The target is a fructan hydrolase from Bacteroidales, or possibly one domain of it: MSTTIKMWAVFDPEGQPVEWSLRPNEEWCIEDFIGQSSWGNYEKQGHTCRPVRVTIEELPQGEK

The starting binder is an antibody Fv, numbered sequentially along each chain: VH: QVQLVQSGAEVKKPGASVKVSCKASGYTFTSYFMHWVRQAPGQGLEWMGRIFPDSGETKYAPRLQDRVTMTRDTSTSTVYMELSSLRSEDTAVYYCARLSMRERPPPLNKDYWGQGTTVTVSS VL: DVVMTQSPLSLPVTLGQPASISCKSSQSFSNLLGRIVINWFQQRPGQSPRRLIYKGSNLDSGVPDRFSGSGSGTDFTLKISRVEAEDVGVYYCMQMLEIPYTFGQGTRLEIK

Modelled complex:
Amino acid sequence: MSTTIKMWAVFDPEGQPVEWSLRPNEEWCIEDFIGQSSWGNYEKQGHTCRPVRVTIEELPQGEK
Amino acid sequence: QVQLVQSGAEVKKPGASVKVSCKASGYTFTSYFMHWVRQAPGQGLEWMGRIFPDSGETKYAPRLQDRVTMTRDTSTSTVYMELSSLRSEDTAVYYCARLSMRERPPPLNKDYWGQGTTVTVSS
Amino acid sequence: DVVMTQSPLSLPVTLGQPASISCKSSQSFSNLLGRIVINWFQQRPGQSPRRLIYKGSNLDSGVPDRFSGSGSGTDFTLKISRVEAEDVGVYYCMQMLEIPYTFGQGTRLEIK
């Protein structure tokens, strides 16, 4: 069984997703990522917050 | 203490524009999104859009996209909502709101609302 | 747009009795990864709205624990275990998963 859902994630300057930043909407993603800091500092470094598709797929029975 | 203080009531004619301000205090203005929500007399709540004060980036409800502009002034910790080409159905109370859902304890994840600004559009 | 449909629209309740407000969404909200981004607001007469519940079931600070939220998929519920006189007002559910964010029509709670 496979489920695909839309989420938001921060991407670092090298284009890699910051996996712990994954959140259901953009505002929550950005606010949690920056904590008490400033998004401007991360943005100047090359960080972006982008929509992503997350797929969760159950492995076949007997597969490990 | 977090406060959102809005500008005073406005009376406008159809076709005019209105600009409502919302001054924030008691928190780091640039670390939170600000939302605008309106409520016509006797009616429910309608989300109008939101702005990120740090970048100035906005998203608007599609129904209002052609007529609404949200801006901010970080030096005064103030956001603005401007609605143009006013119609009688724009008569409403307009609220600014901080609607944070952070994974943090209060007051970082608590909602705050302005007192509301009544805009009356009459012919 | 995601349509949020509340029922009932008018809810007269006897003081001290439970109340239940339903909110149905036109789009399914998965339980996965915190995607139940359904908030509940109370608006007392003449006041600004106030959030009671965020992300489906989390009680906001300063909100009495007689309020609770639950639900998944398309069906969400706000419950008041024992209605008090101060609970008079209009209650709104709101989804914040897909822009434009949308509210239900509101449920007016009154003491009979």
């Amino acid at each position: 069984m496979s489920t695909t859902i839309k989420m938001w994630a921060v991407f670092d300057p090298e284009g890699q997703p910051v996996e712990w930043s994954l959140r259901p909407n953009e505002e929550w993603c950005i606010e949690d990522f920056i904590g008490q800091s400033s998004w401007g500092n991360y943005e100047k470094q090359g960080h972006t917050c982008r929509p992503v598709r997350v797929t969760i797929e159950e492995l076949p029975q007997g597969e490990k | 203490q977090v406060q959102l203080v809005q500008s005073g009531a406005e009376v406008k004619k159809p076709g005019a524009s209105v600009k409502v301000s919302c001054k924030a205090s008691g928190y780091t203005f640039t670390s939170y999104f600000m939302h605008w929500v309106r409520q016509a007399p006797g009616q429910g709540l309608e989300w109008m859009g939101r702005i990120f004060p740090d970048s100035g980036e906005t998203k608007y409800a599609p129904r209002l996209q052609d007529r609404v502009t949200m801006t901010r002034d970080t030096s005064t910790s103030t956001v603005y909502m401007e609605l143009s080409s006013l119609r009688s159905e724009d008569t409403a109370v307009y609220y600014c709101a901080r609607l944070s859902m952070r994974e943090r304890p209060p007051p970082l994840n608590k909602d705050y609302w302005g007192q509301g600004t009544t805009v009356t559009v009459s012919s | 747009d995601v349509v949020m449909t509340q029922s009932p629209l008018s809810l007269p309740v006897t003081l001290g009795q439970p109340a239940s407000i339903s909110c149905k969404s036109s789009q399914s909200f998965s339980n996965l990864l915190g995607r139940i981004v359904i908030n509940w607001f109370q608006q007392r007469p003449g006041q600004s709205p106030r959030r009671l519940i965020y992300k489906g079931s989390n009680l906001d600070s300063g909100v009495p624990d007689r309020f609770s939220g639950s639900g998944s998929g398309t069906d969400f519920t706000l419950k008041i275990s024992r209605v008090e006189a101060e609970d008079v007002g209009v209650y709104y559910c709101m989804q914040m998963l897909e822009i434009p964010y949308t509210f239900g029509q509101g449920t007016r709670l009154e003491i009979k």

Binder residues are labelled heavy or light. The heavy chain meets a largely helical target surface, where acidic Glu27, Glu31 and Asp32 lie among Trp28, Ile30 and Trp39. The light chain covers a hydrophobic patch formed by the target's strand residues Ile5, Met7 and Ile56 and loop residue Pro24. All structures and binding effects described here are computed, and none has been measured.

In trial 1, heavy D54G + heavy R102E + light G34V lowers predicted affinity. Heavy Arg102, in CDR-H3, forms a salt bridge with target Glu31 and hydrogen bonds to the target backbone. Glutamate loses these and sits near target Asp32, probably causing repulsion. Heavy Gly54 also gives up a bond to target Gly40, and light Val34 finds no lasting partner.

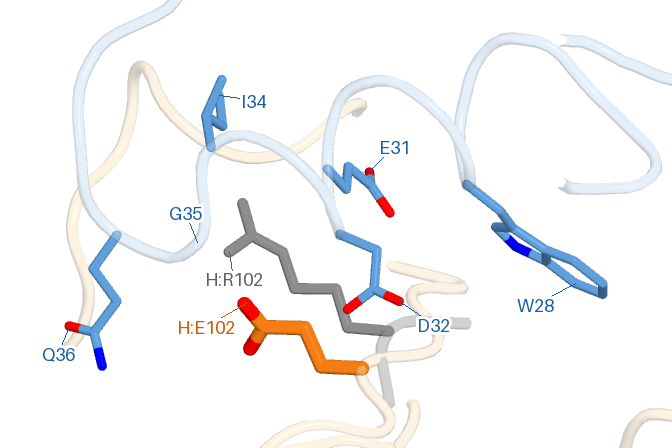
Heavy R102E near target Glu31 and Asp32, with the old side chain gray, the new orange and target residues blue. Here and below, any dashes link polar atoms that lie close in one sampled model; the description keeps to bonds found in a majority of the models.

Trial 2, heavy D54E + heavy E103L, is expected to give a weaker binder. The longer heavy Glu54 adds hydrogen bonds to target Ser38 and Trp39. Heavy Leu103 removes a like charge beside target Asp32 but no longer rests against Trp28. Lost packing, there and at target Ile5 and Met7, may outweigh the gains.

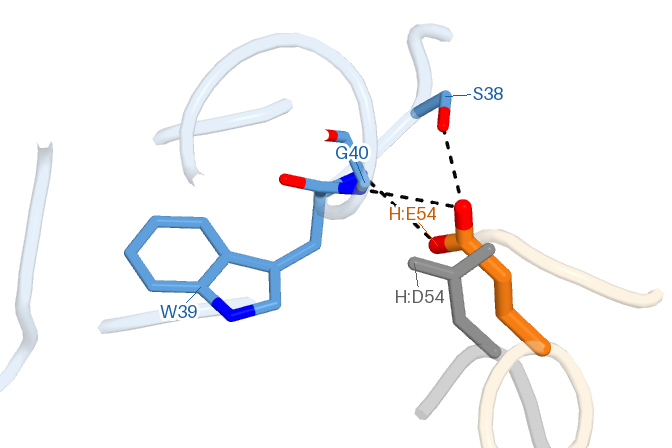
Heavy D54E beside target Ser38, Trp39 and Gly40.

With heavy S100E + heavy R102L + light L32K in trial 3, predicted affinity falls sharply. The complex cannot be modelled reliably, so the new contacts are unknown. Plausibly, adding an acid and removing a base near target Glu31 is unfavorable, as is placing lysine against target Ile5 and Ile56.

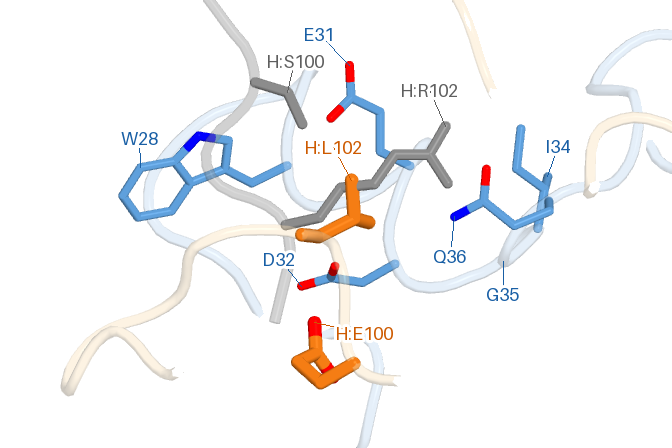
Heavy R102L and S100E with target Trp28, Glu31 and Asp32.

Trial 4 tests heavy D54S + light L97I, and predicted affinity decreases. Serine keeps the bond to target Gly40 and adds one to Ser38. Light Ile97 bonds to target Asn25 through its backbone but leaves Pro24, while light Arg35 loses its hold on the target strand. Reduced hydrophobic coverage is a possible cause.

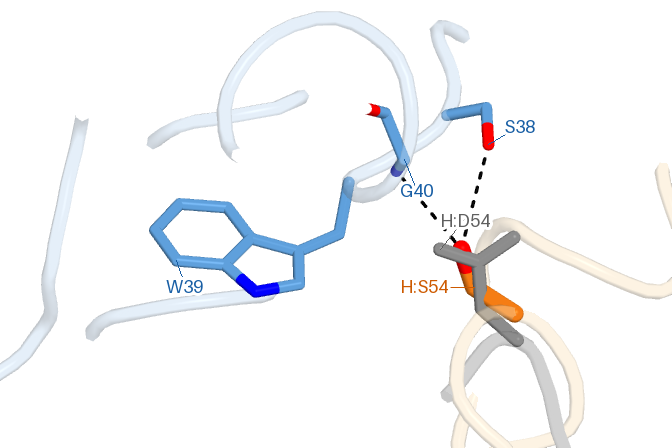
Heavy D54S beside target Ser38, Trp39 and Gly40.

In trial 5, heavy M101F + light L33F is expected to make a weaker binder. Both rings add packing, the heavy one on target Trp28 and the light one on Val54 and Ile56. However, target Glu31 loses polar contacts with heavy Ser100 and Arg102, suggesting that the added bulk unsettles CDR-H3.

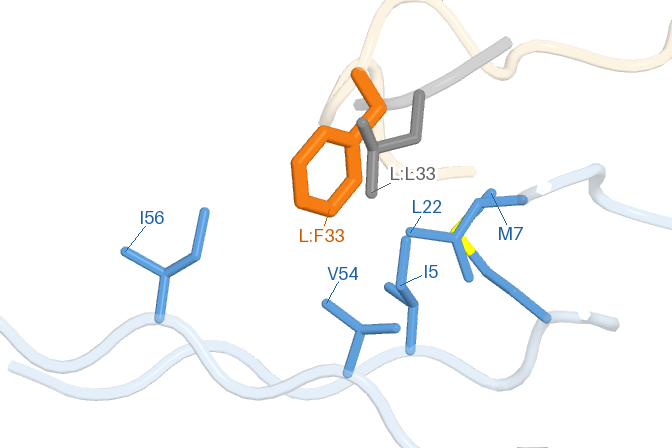
Light L33F among target Ile5, Met7, Val54 and Ile56.

Trial 6, heavy R104H + light Y101H, leaves predicted affinity about the same, and the starting design remains the incumbent. Heavy His104 engages target Asp32, which arginine only grazes. Light His101 keeps tyrosine's hydrogen bond to target Glu27 but not its packing. The effects may cancel, or both may be small.

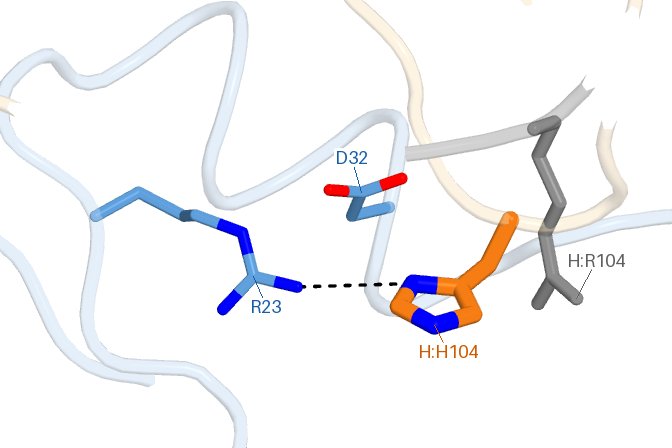
Heavy R104H near target Arg23 and Asp32, with the old binder superimposed on the new pose.

For light R35K + light V37F in trial 7, predicted affinity falls. Light Arg35, in CDR-L1, lies across target Ile5, Met7 and Pro24 and bonds to the Lys6 backbone. Lysine keeps none of this, so charge alone seems insufficient here. Light Phe37, like valine, contacts target Pro24.

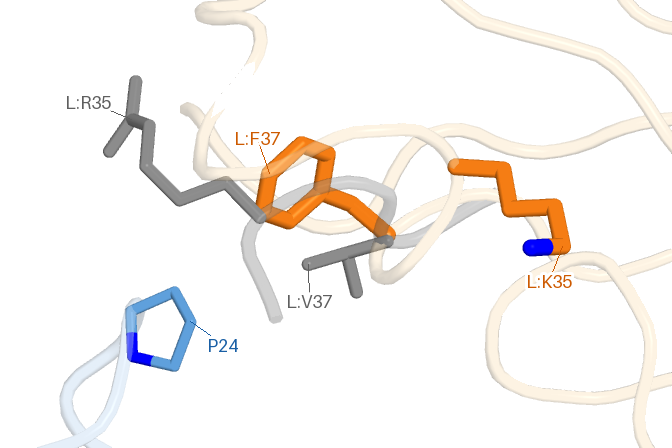
Light R35K and V37F near target Pro24, with the old binder superimposed on the new pose.

Trial 8 combines heavy F52L + heavy S100G + heavy M101W, and predicted affinity decreases. Heavy Trp101 gains packing against target Arg23 and Trp28, but the smaller heavy Leu52 loses target Ile30, and glycine has no hydroxyl to offer target Glu31. Their individual effects cannot be separated.

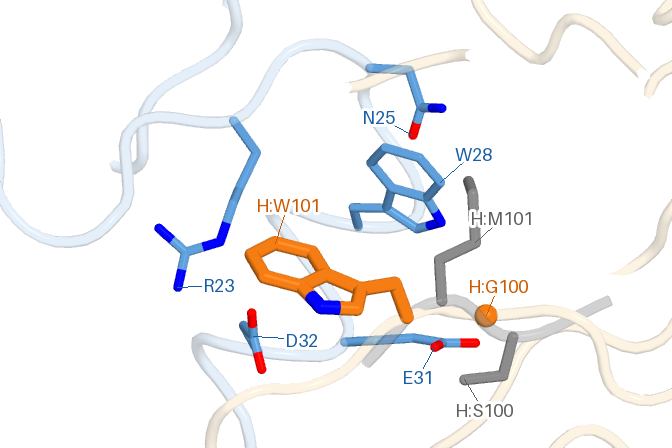
Heavy M101W and S100G with target Arg23, Trp28 and Glu31.

In trial 9, heavy F33S + heavy R102Y + light V37W is expected to yield a far weaker binder. No dependable binding geometry emerges. Likely costs include losing the heavy Phe33 ring, which lies against target Glu27, Ile30 and Glu31, and the positive charge facing Glu31.

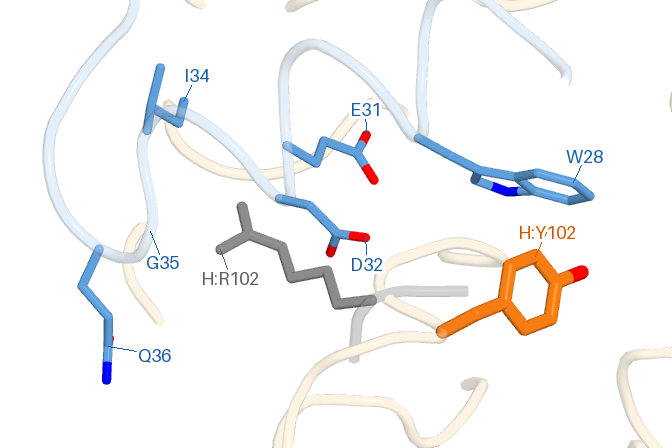
Heavy R102Y with target Glu31, Asp32 and Gly35.

With heavy R102K + light G34D in trial 10, predicted affinity rises, and this design becomes the incumbent. Heavy Lys102 keeps the hydrogen bonds to the backbone of target Glu31 and Gly35 and packs against both, so the lost salt bridge appears dispensable. Light Asp34 settles against target Trp28, and heavy Arg104 now reaches target Trp20 and Asp32. Either mutation could be responsible.

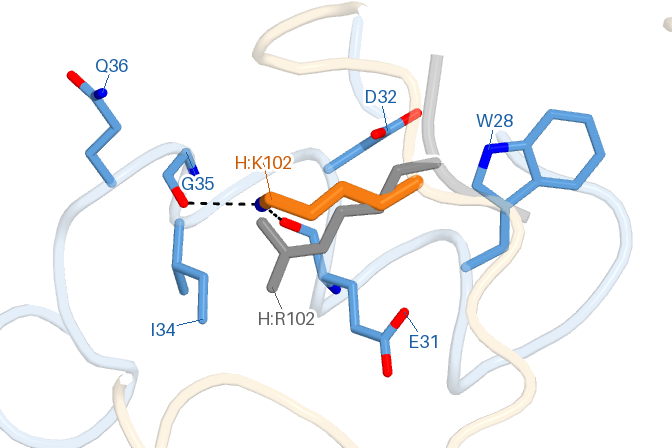
Heavy R102K beside target Glu31, Asp32 and Gly35.

Trial 11 adds heavy E103D + heavy P105F + light R35M; predicted affinity increases, and all are carried forward. The shorter heavy Asp103 regains packing on target Trp28, though still close to Asp32, while heavy Phe105 trades target Gly35 and Gln36 for Trp20. Light Met35 covers target Ile5, Met7 and Pro24 without arginine's hydrogen bond, suggesting that this position mainly needs nonpolar contact.

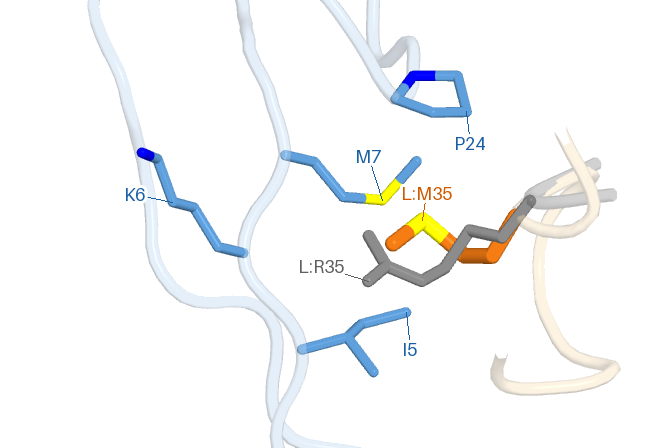
Light R35M among target Ile5, Lys6, Met7 and Pro24.

Trial 12, heavy S100T + heavy P107E + light V37P, is expected to give a stronger binder and supplies the new incumbent. Direct contacts do not explain this: heavy Thr100 loses the bond to target Glu31, light Pro37 leaves target Pro24, and heavy Glu107 has no stable target partner. The benefit may be indirect, since heavy His35 now bonds to target Glu27, and heavy Met101 gains packing on Glu27 and a backbone pairing with target Asp32.

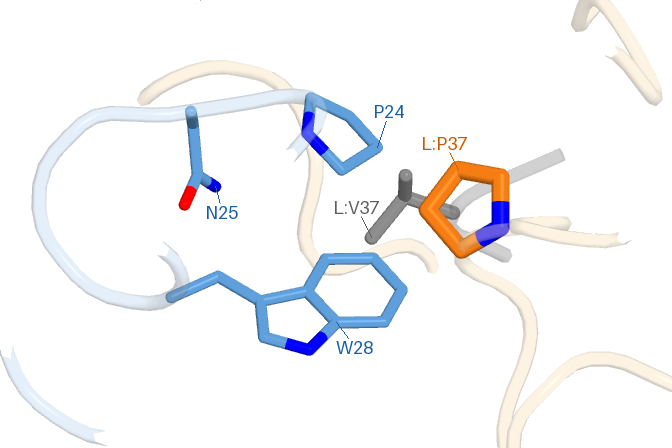
Light V37P near target Pro24, Asn25 and Trp28.

In trial 13, heavy M101H + heavy K102N makes predicted affinity fall steeply. Histidine retains contact with target Trp28 but loses methionine's packing on Glu27 and its backbone bonds to Glu31 and Asp32. Asparagine, short and neutral, no longer reaches target Gly35. Together they probably loosen the grip of CDR-H3 on the acidic helix.

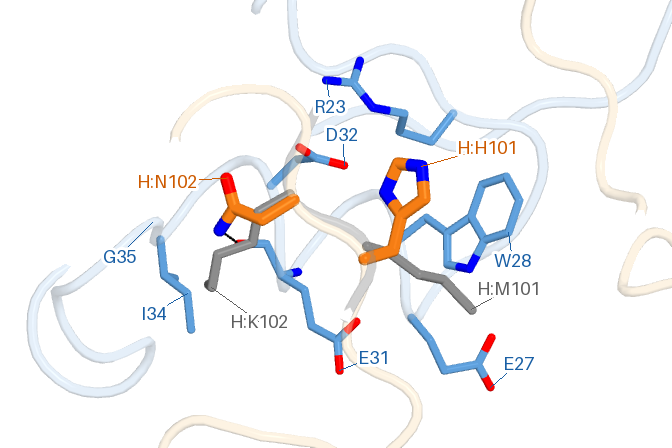
Heavy M101H and K102N with target Glu27, Trp28, Glu31 and Asp32.

Trial 14 tests heavy M101F + heavy K102R + heavy R104G, and predicted affinity decreases. Heavy Arg102 restores the salt bridge to target Glu31, evidently without offsetting the other changes. Phenylalanine loses target Glu27 and the backbone pairing with Asp32, while glycine removes packing against target Trp20 and Asp32.

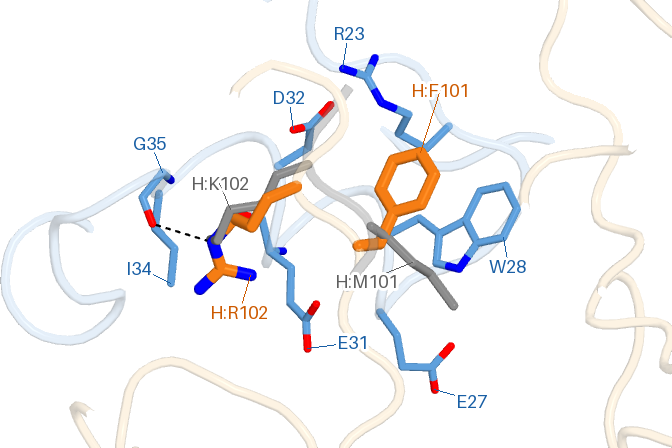
Heavy K102R and M101F with target Glu27, Trp28, Glu31 and Asp32.

Trial 15, heavy F52L + heavy M101F + heavy K102R, is expected to produce a weaker binder. Leucine keeps target Trp39 but uncovers Ile30 and Ile34, heavy Phe101 holds only target Trp28, and heavy Arg102 forms no salt bridge this time. The losses suggest a poorer fit along the helix.

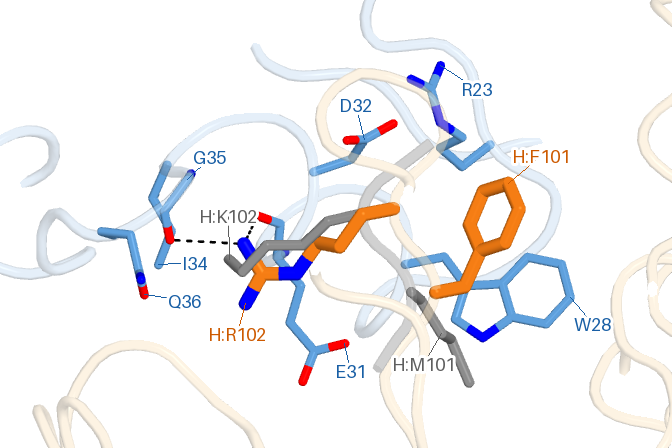
Heavy K102R and M101F with target Trp28, Glu31, Asp32 and Gly35.

With heavy R50H + heavy M101V in trial 16, predicted affinity falls. Histidine replaces the salt bridge to target Glu27 with a hydrogen bond and packing. The short, branched valine touches target Trp28 but lacks methionine's contacts with Glu27, Glu31 and Asp32. Either change could account for the decline.

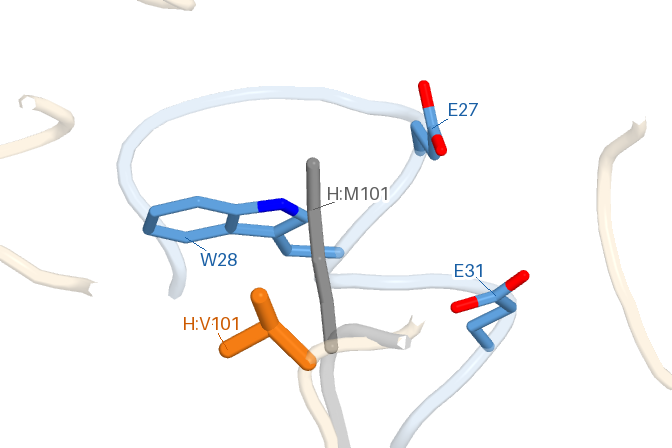
Heavy M101V beside target Glu27, Trp28 and Glu31.

The best design is that of trial 12, which is expected to be a far stronger binder than the start. It carries heavy S100T + R102K + E103D + P105F + P107E and light G34D + R35M + V37P: VH: QVQLVQSGAEVKKPGASVKVSCKASGYTFTSYFMHWVRQAPGQGLEWMGRIFPDSGETKYAPRLQDRVTMTRDTSTSTVYMELSSLRSEDTAVYYCARLTMKDRFPELNKDYWGQGTTVTVSS VL: DVVMTQSPLSLPVTLGQPASISCKSSQSFSNLLDMIPINWFQQRPGQSPRRLIYKGSNLDSGVPDRFSGSGSGTDFTLKISRVEAEDVGVYYCMQMLEIPYTFGQGTRLEIK

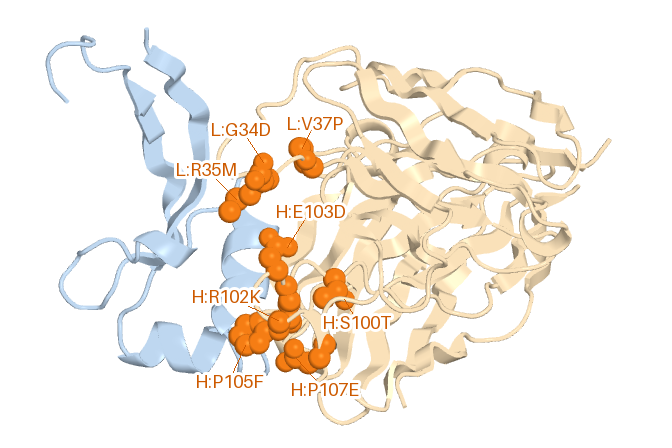
The final complex, with the target pale blue, the binder pale orange and side chains that differ from the start as orange spheres.

Against this target, the predictions favor a CDR-H3 that follows the acidic helix through backbone hydrogen bonds and close packing. That means flexible methionine at heavy 101, a long cation such as lysine at heavy 102, aspartate at heavy 103 facing target Arg23 and Trp28, and heavy Arg104 against target Trp20 and Asp32. Around this loop they favor aromatic heavy Phe33 and Phe52, and polar partners for target Glu27 in heavy His35, heavy Arg50 and light Tyr101. Nonpolar light Leu32, Met35 and Leu97 suit the surface from target Ile5 to Pro24.

The predictions disfavor designs with an acidic or neutral residue at heavy 102, a ring or branched side chain at heavy 101, smaller residues at heavy 33 or 52, or lysine against the hydrophobic patch. Because every trial combines mutations, these preferences remain inferences about individual positions.